# Reading a nanobody's interface with ClpS through its mutations

The starting design is a 118-residue nanobody modelled against bacterial ClpS, the adapter protein of the ATP-dependent Clp protease.

Target sequence: MAVETIQKPETTTKRKIAPRYRVLLHNDDFNPMEYVVMVLMQTVPSLTQPQAVDIMMEAHTNGTGLVITCDIEPAEFYCEQLKSHGLSSSIEPDD

Starting design: QVQLQESGGGLVQPGGSLRLSCAASGFTLSKSDISWVRQAPGEGREWVSSILSRINFLYYADSVKGRFTIARDNVKNTLYLLMDSLKSDDTAVYYCARQASWGNVASWGQGTQVTVSS

Predicted starting complex, target first:
């Protein structure tokens, strides 16, 4: 969360930053390359075409590619949108 | 039947140049997603460059950007990889590959060896 919050951490005195999440794209054997690029750009409007291609190729090469790091609400939304278009996606905390 | 035949590999000194060719038959290159993929001994496969034909986009891996150029001759149905400023890390067998999907290669060529050595 980017807005100012009042937090008292249970274990430390350090100021907590809103949790960040990585939105991940997982490779599959079915979707055409152009479709993957199109869905990425439609789902995450900040991505340019070169960025979407790079993410796809990272997922292709390594099994998984990083789409974006953001707060949990948008991360969940992006992940669900990617899945609703037939892509494989998950989110994880950005440590 | 689909065939891909690579040629143009060889031994070259660091800083040198080579042009690889991939002659395709049994399908039309201009309507296909097609890639150059390399593999060094004991390493995984690296997609170095691709033509994404339906969106007219040329992909290059960061390791080769600015040094390699992918090109296609639609009349000869031949794919090229123009390699400049070669480094020892570019030593590998280079394959052309016809993509079926982003995770699946429909056809591989036999490969051509590129060796960059002093």
């Amino acid at each position: 969360m980017a807005v100012e919050t009042i937090q008292k951490p249970e274990t430390t005195t350090k100021r907590k930053i809103a949790p960040r999440y990585r939105v991940l794209l997982h490779n599959d054997d079915f979707n055409p390359m152009e479709y993957v690029v199109m869905v990425l750009m439609q789902t995450v409007p900040s991505l340019t075409q070169p960025q979407a291609v790079d993410i796809m190729m990272e997922a292709h090469t390594n099994g998984t590619g990083l789409v974006i790091t953001c707060d949990i609400e948008p991360a969940e939304f992006y992940c669900e949108q990617l899945k609703s278009h037939g892509l494989s996606s998950s989110i994880e905390p950005d440590d | 039947q689909v065939q891909l035949q690579e040629s143009g590999g060889g031994l070259v000194q660091p800083g040198g140049s080579l042009r690889l060719s991939c002659a395709a038959s049994g399908f039309t290159l201009s309507k296909s997603d097609i890639s150059w993929v390399r593999q060094a001994p004991g390493e995984g496969r690296e997609w170095v460059s691709s033509i994404l034909s339906r969106i007219n986009f040329l992909y290059y891996a960061d390791s080769v950007k600015g040094r390699f150029t992918i090109a296609r001759d639609n009349v000869k149905n031949t794919l090229y990889l123009l390699m400049d400023s070669l480094k020892s890390d570019d030593t590998a067998v280079y394959y052309c590959a016809r993509q079926a999907s982003w995770g699946n290669v429909a056809s591989w060529g036999q490969g051509t060896q590129v060796t960059v050595s002093s």

Residues are numbered sequentially along each chain, not by an antibody scheme. The binder's CDR3 lies against the target loop spanning Asn27 to Pro32, with Trp102 reaching among target Leu25, Met33, Val36, Met56 and Ala59. CDR2 residues Leu52, Phe57 and Tyr59 gather around Val53 on a target helix, while framework Trp47 rests on target Met57 and His60. In CDR1, Asp33 sits near another acid, the target's Glu34.

Every structure and outcome here comes from computation rather than measurement. Each design is made from, and compared with, the best so far, called the parent.

## Design 1: Arg54Gly and Trp102Val

Put simply, Arg54Gly with Trp102Val is predicted to make this binder stick less tightly. In CDR2, glycine keeps the backbone hydrogen bond to target Glu34 but loses arginine's packing there. In CDR3, valine still touches target Val36 and Met56 but no longer reaches Leu25, His26, Asn27 or Ala59. Either truncation could be responsible, and neither is kept.

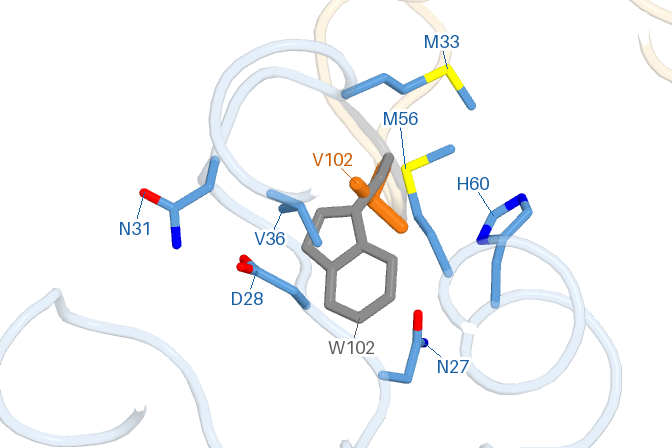
Trp102Val is shown with the old side chain in gray, the new one in orange and target residues, including Val36, Met56 and His60, in blue. The close-ups each come from a single predicted structure, whose polar contacts are dashed; the description keeps to bonds found in a majority of the models.

## Design 2: Phe57Ile

If Phe57Ile is applied to the binder, binding is expected to go down. The CDR2 phenylalanine covers Gln49, Pro50 and Val53 on the target helix, whereas isoleucine misses Pro50. Aromatic faces pack well against proline rings, which may explain the loss despite a new hydrogen bond from binder Trp47 to target His60. Phe57 stays.

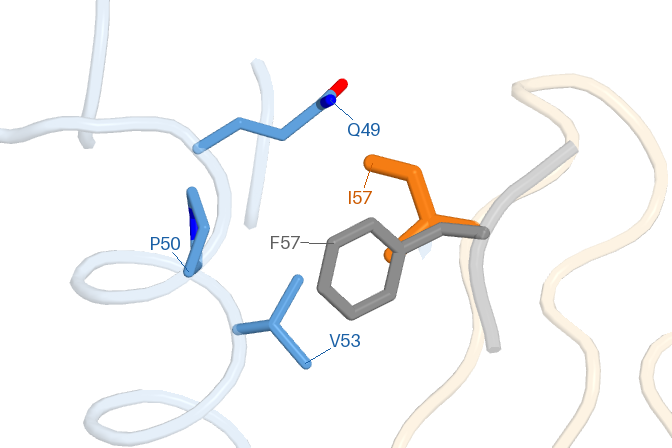
Phe57Ile is shown beside target Gln49, Pro50 and Val53.

## Design 3: Gln99Glu

The predicted consequence of Gln99Glu is strengthened binding. Glutamine at this CDR3 position touches only target Met33; glutamate keeps that contact and also meets target His60, forming a hydrogen bond. A carboxylate is a good partner for histidine's ring NH, a plausible source of the gain. Nearby, binder Trp102 trades hydrogen bonds with target Asp28 for one to the backbone of target Met56. This design becomes the parent.

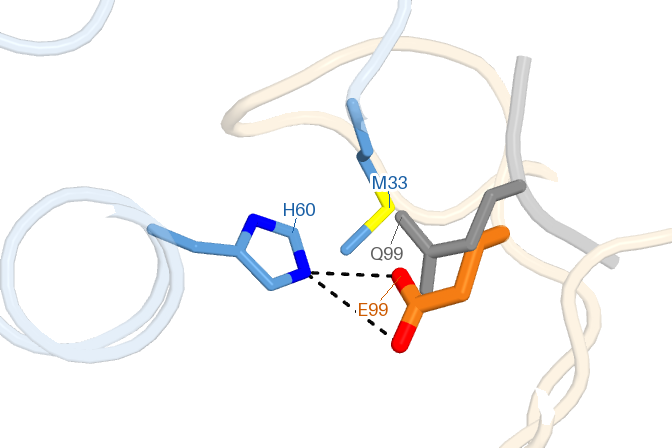
Gln99Glu is shown with target Met33 and His60.

## Design 4: Asp33Lys and Tyr59Asn

Relative to the parent, Asp33Lys with Tyr59Asn is likely very detrimental to binding. Lysine might seem a better neighbour for target Glu34, while asparagine removes the ring that lies on target Val53 and Met57. The variant cannot be placed reliably, so its contacts offer no explanation. The parent stands.

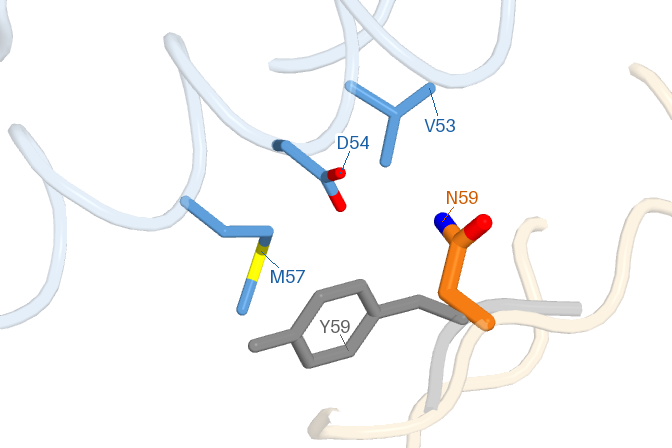
Tyr59Asn is laid onto the parent's pose near target Val53, Asp54 and Met57.

## Design 5: Glu99Leu

For Glu99Leu, the predicted outcome is a large loss of affinity. Leucine still touches target Met33 but gives up both the packing and the hydrogen bond with His60. This single mutation suggests that the polar link matters more here than added hydrophobic surface. Glu99 is retained.

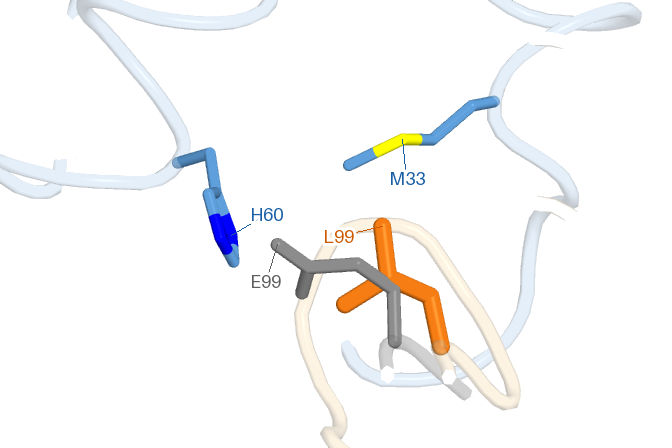
Glu99Leu is shown with target Met33 and His60.

## Design 6: Glu99Lys and Trp102Ser

Put simply, Glu99Lys with Trp102Ser makes the modelled binder stick far less tightly. No dependable pose emerges. Judging from the parent, lysine reverses the charge beside target His60, and serine is probably too small to fill the space among target Leu25, Val36 and Met56. Both mutations are dropped.

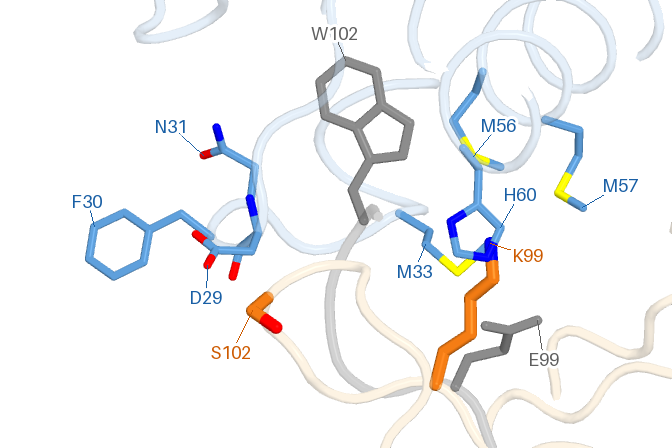
Trp102Ser and Glu99Lys are laid onto the parent's pose near target Asn31, Met33, Met56 and His60.

## Design 7: Asp33Gly and Glu99Asp

If Asp33Gly and Glu99Asp are applied, predicted binding falls sharply. Glycine removes one negative charge near target Glu34, but Asp99 now sits close to that same acid and no longer contacts target His60. Aspartate, one carbon shorter than glutamate, may lack the reach. Binder Trp102 also loses target Leu25 and His26. The two mutations' effects cannot be separated, and the parent stays.

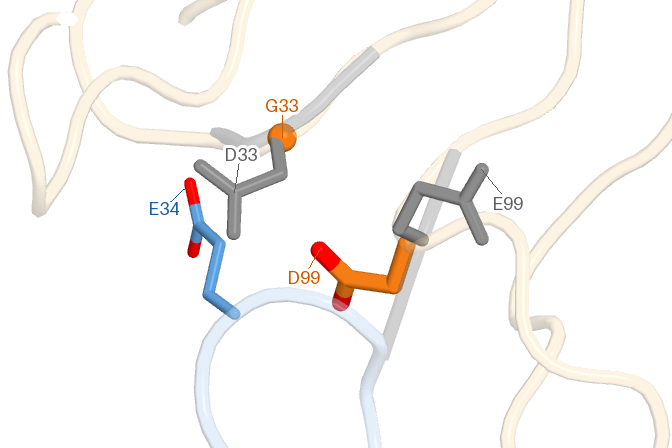
Glu99Asp and Asp33Gly are shown near target Glu34, with the parent laid onto the new pose.

## Design 8: Ser53Phe and Tyr59Trp

The computed consequence of Ser53Phe with Tyr59Trp is greatly weakened binding. In the parent's CDR2, Ser53 only grazes target Glu34, and Tyr59 lies on target Val53 and Met57. Both replacements add bulk, so crowding is possible, but the variant's placement is too uncertain to tell. Neither is kept.

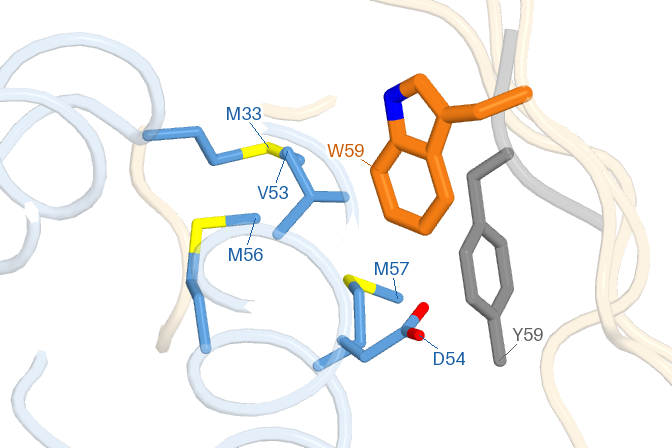
Tyr59Trp is shown with target residues including Val53, Asp54 and Met57.

## Design 9: Tyr59Leu and Ser101Asp

Compared with the parent, Tyr59Leu with Ser101Asp is likely to harm binding severely. The parent's Ser101, in CDR3, hydrogen-bonds to the backbone of target Asp29 and touches Phe30. Aspartate would lose the hydroxyl donor and bring negative charge to an acidic loop, while leucine removes an aromatic face from CDR2. Without a trustworthy pose, both explanations remain guesses. The parent is unchanged.

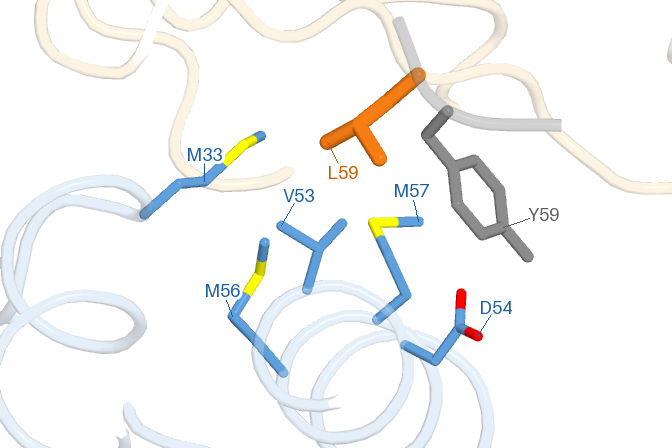
Tyr59Leu is shown with target residues including Val53, Met56 and Met57.

## Design 10: Leu52Thr

For Leu52Thr, the prediction is a steep drop in affinity. Leucine makes a nonpolar contact from CDR2 to target Val53. Threonine is shorter, more polar and branched nearer the backbone, so it may fail to maintain that packing. No reliable complex shows what happens, but this mutation alone is enough to cause the drop. Leu52 stays.

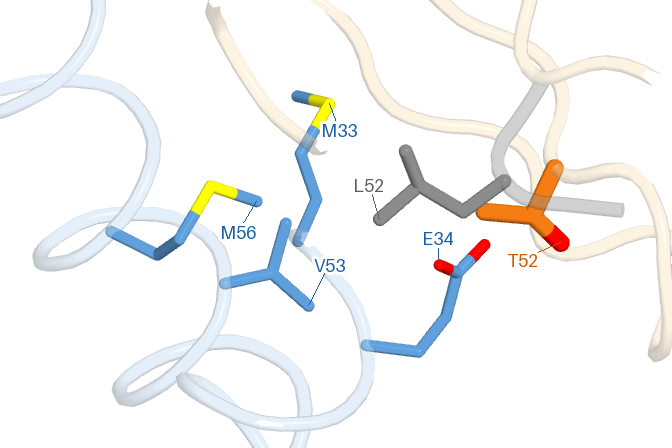
Leu52Thr is laid onto the parent's pose among target Met33, Glu34, Val53 and Met56.

## Design 11: Arg54Tyr and Gly103Asp

In short, Arg54Tyr with Gly103Asp is predicted to loosen the binder's hold greatly. Tyrosine still touches target Glu34, but the salt bridge and backbone hydrogen bond disappear. In CDR3, Asp103 exchanges glycine's backbone bond to target His60 for contacts with target Asn27, Asp28 and Asp29, including hydrogen bonds. The lost charge pair, or an acid placed among acids, may outweigh these additions. Both mutations are discarded.

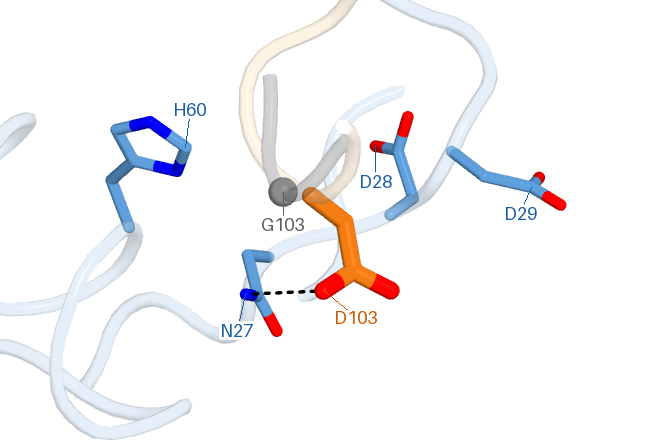
Gly103Asp is shown with target Asn27, Asp28, Asp29 and His60.

## Design 12: Trp102Met and Val105Thr

If Trp102Met and Val105Thr are applied, binding is expected to go up. Methionine gives up target His26, Asp28 and Ala59 but keeps Leu25, Asn27, Val36, Met56 and His60. Its backbone retains the hydrogen bond to target Asn31 and adds one to Asp29. A flexible hydrophobic chain may fill the pocket while letting CDR3 settle against the loop. Further along CDR3, Thr105 brushes target His60, where valine has no consistent contact. Neither mutation can be credited alone, and both pass into the new parent.

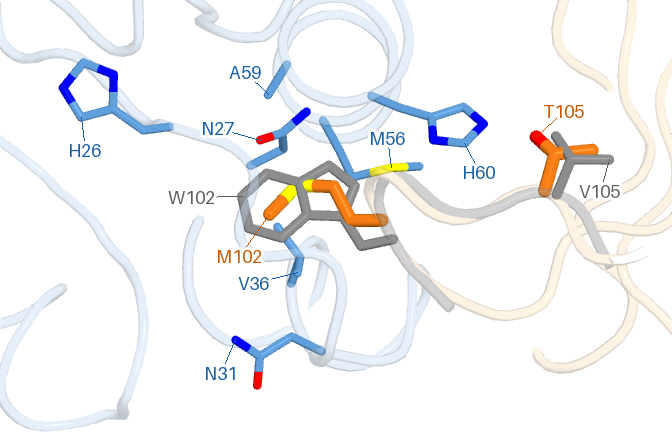
Trp102Met and Val105Thr are shown with target residues including Asn31, Val36, Met56 and His60.

## Design 13: Phe57Tyr and Asn104Ser

The predicted consequence of Phe57Tyr with Asn104Ser is roughly preserved binding. Tyrosine covers target Gln49, Pro50 and Val53 just as phenylalanine does, and serine in CDR3 keeps asparagine's contact with target Asp29. Both appear to be conservative exchanges. With no clear gain, the parent stays.

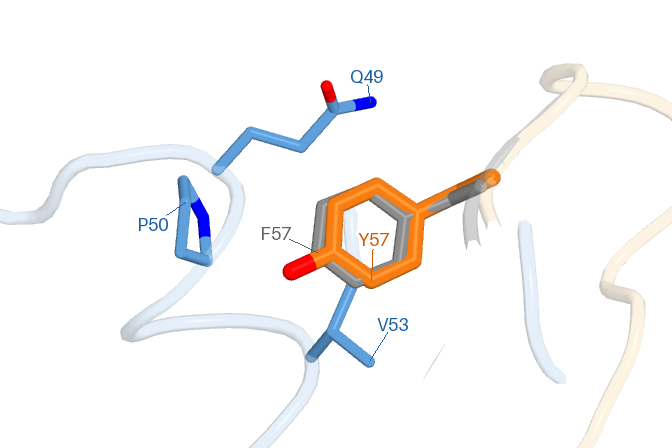
Phe57Tyr is shown beside target Gln49, Pro50 and Val53.

## Design 14: Asp33Arg and Met102Phe

Relative to the parent, Asp33Arg with Met102Phe is likely very damaging to binding. Arginine forms a salt bridge with target Glu34, and phenylalanine adds contacts with target His26, Asp28 and Ala59. However, position 102 loses its backbone bond to target Asp29, and target His60 loses packing from binder Glu99 and a hydrogen bond from binder Gly103. The rigid ring may displace CDR3, though arginine could also contribute. Neither is kept.

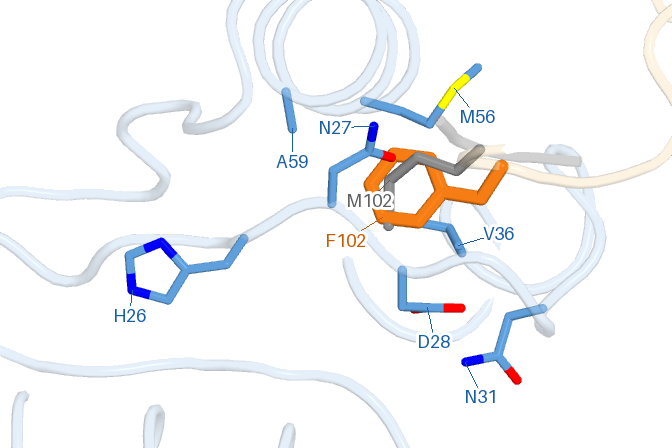
Met102Phe is shown with target residues including His26, Val36, Met56 and Ala59.

## Design 15: Tyr59Phe and Ser101Asp

For Tyr59Phe with Ser101Asp, the computed outcome is a large loss of affinity. The model finds no convincing placement. Phenylalanine preserves the ring that meets target Val53 and Met57 in the parent, so suspicion falls on Asp101 beside the acidic target loop, as in design 9. Still, a role for tyrosine's hydroxyl cannot be excluded. The parent stands.

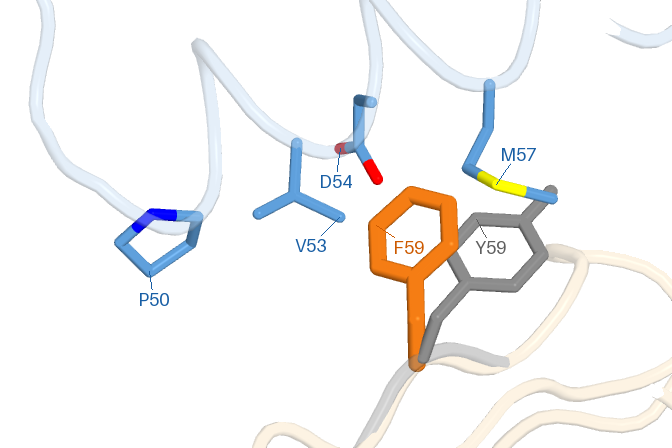
Tyr59Phe is laid onto the parent's pose near target Pro50, Val53, Asp54 and Met57.

## Design 16: Asn104Ser

Put simply, Asn104Ser is predicted to leave the binder sticking about as before. Either small polar side chain rests against target Asp29, and an added contact between binder Met102 and target Ala59 brings no evident benefit. This suggests that Phe57Tyr in design 13 is also close to neutral. Asn104 stays.

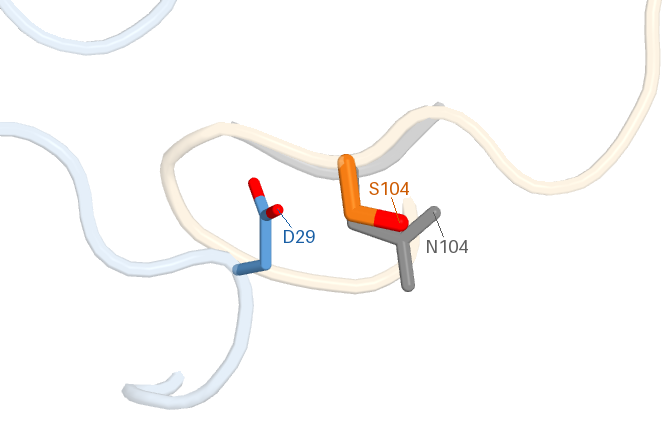
Asn104Ser is shown beside target Asp29.

## Design 17: Ser53Asn and Tyr59Leu

If Ser53Asn and Tyr59Leu are applied, modelled binding goes down steeply. Leucine still meets target Val53 and Met57, and Asn53 loses only a glancing contact with target Glu34. Elsewhere, binder Trp47 stops packing against target His60, and binder Arg54 loses its backbone bond to target Glu34. These modest changes do not fully explain so large a drop. Both mutations are dropped.

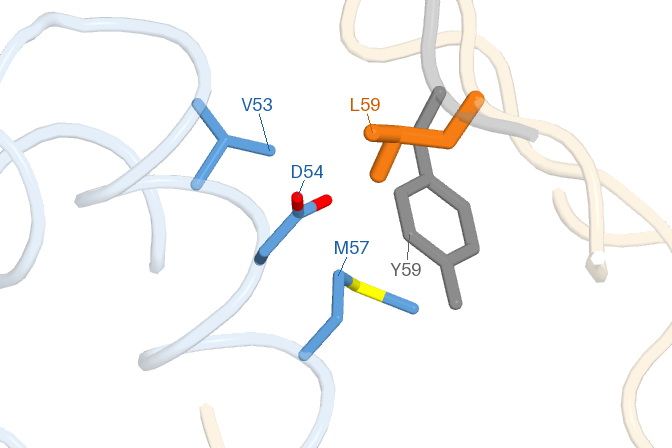
Tyr59Leu is shown with target Val53, Asp54 and Met57.

## Design 18: Tyr59Trp and Thr105Tyr

The expected consequence of Tyr59Trp with Thr105Tyr is much weaker binding. One mutation enlarges the ring over target Val53 and Met57, and the other adds a ring where threonine just reaches target His60. Either might crowd the interface, but the pose is too uncertain to show it. The parent is retained.

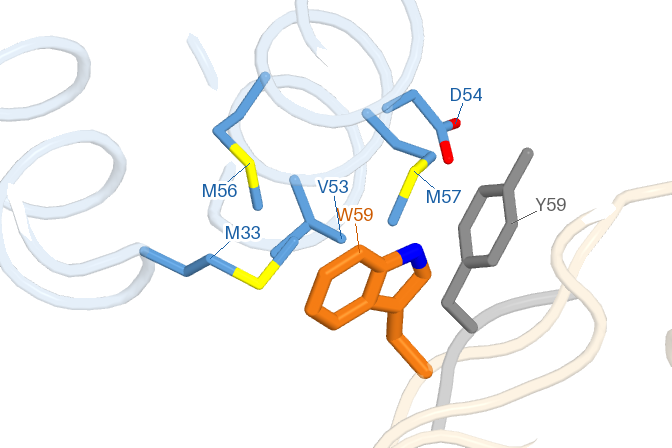
Tyr59Trp is shown with target residues including Met33, Val53 and Met57.

## Design 19: Asp33Tyr

Against the parent, Asp33Tyr is predicted to be strongly detrimental to binding. Tyrosine keeps the CDR1 contact with target Met33 and replaces the like-charge pairing with a hydrogen bond to target Glu34, which looks attractive. Binder Arg54, however, loses its backbone bond to that same glutamate. Tyrosine may disturb how CDR2 sits, though the contacts leave the size of the loss unexplained. Asp33 stays.

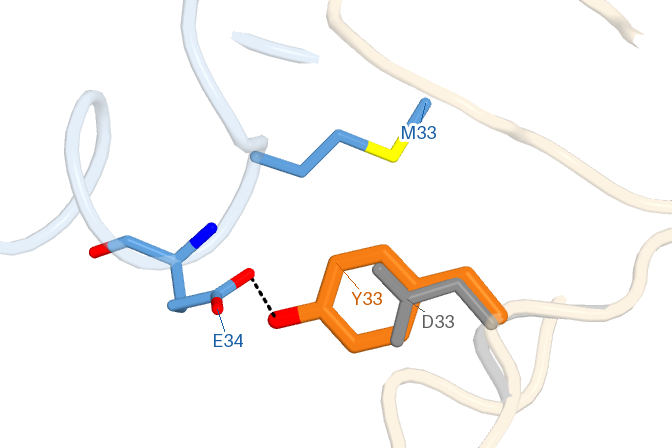
Asp33Tyr is shown with target Met33 and Glu34.

## The final design

The best overall is design 12, which carries Gln99Glu, Trp102Met and Val105Thr, all in CDR3. It is predicted to bind far better than the starting design, and its interface is modelled with confidence.

Final sequence: QVQLQESGGGLVQPGGSLRLSCAASGFTLSKSDISWVRQAPGEGREWVSSILSRINFLYYADSVKGRFTIARDNVKNTLYLLMDSLKSDDTAVYYCAREASMGNTASWGQGTQVTVSS

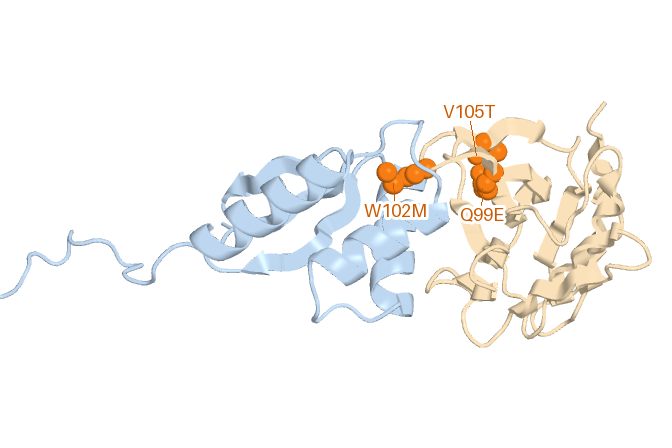
The final complex is shown with the target in pale blue, the binder in pale orange and the side chains that differ from the start as orange spheres.

## What ClpS wants from a binder

In CDR3, the predictions favor glutamate at 99, where it can hydrogen-bond to target His60; glutamine and leucine both do worse. At 102 they favor a long, flexible hydrophobic side chain reaching target Leu25, Val36 and Met56, although methionine's advantage is seen only alongside Thr105. Ser101 and Gly103 supply hydrogen bonds nearby, and position 104 accepts asparagine or serine.

On the target helix bearing Val53, the predictions favor binder Leu52 and an aromatic ring at 57, either phenylalanine or tyrosine, with framework Trp47 further along. Tyr59 is safest left alone, though it is only ever replaced alongside another mutation. The same caution applies to Arg54, which pairs with target Glu34.

The predictions argue against small side chains at 102 and new acids facing target Asp28 and Asp29, again on evidence from paired mutations. They also discourage replacing binder Asp33 merely because it neighbours target Glu34: every design that does so fares far worse, even when it gains a salt bridge or hydrogen bond.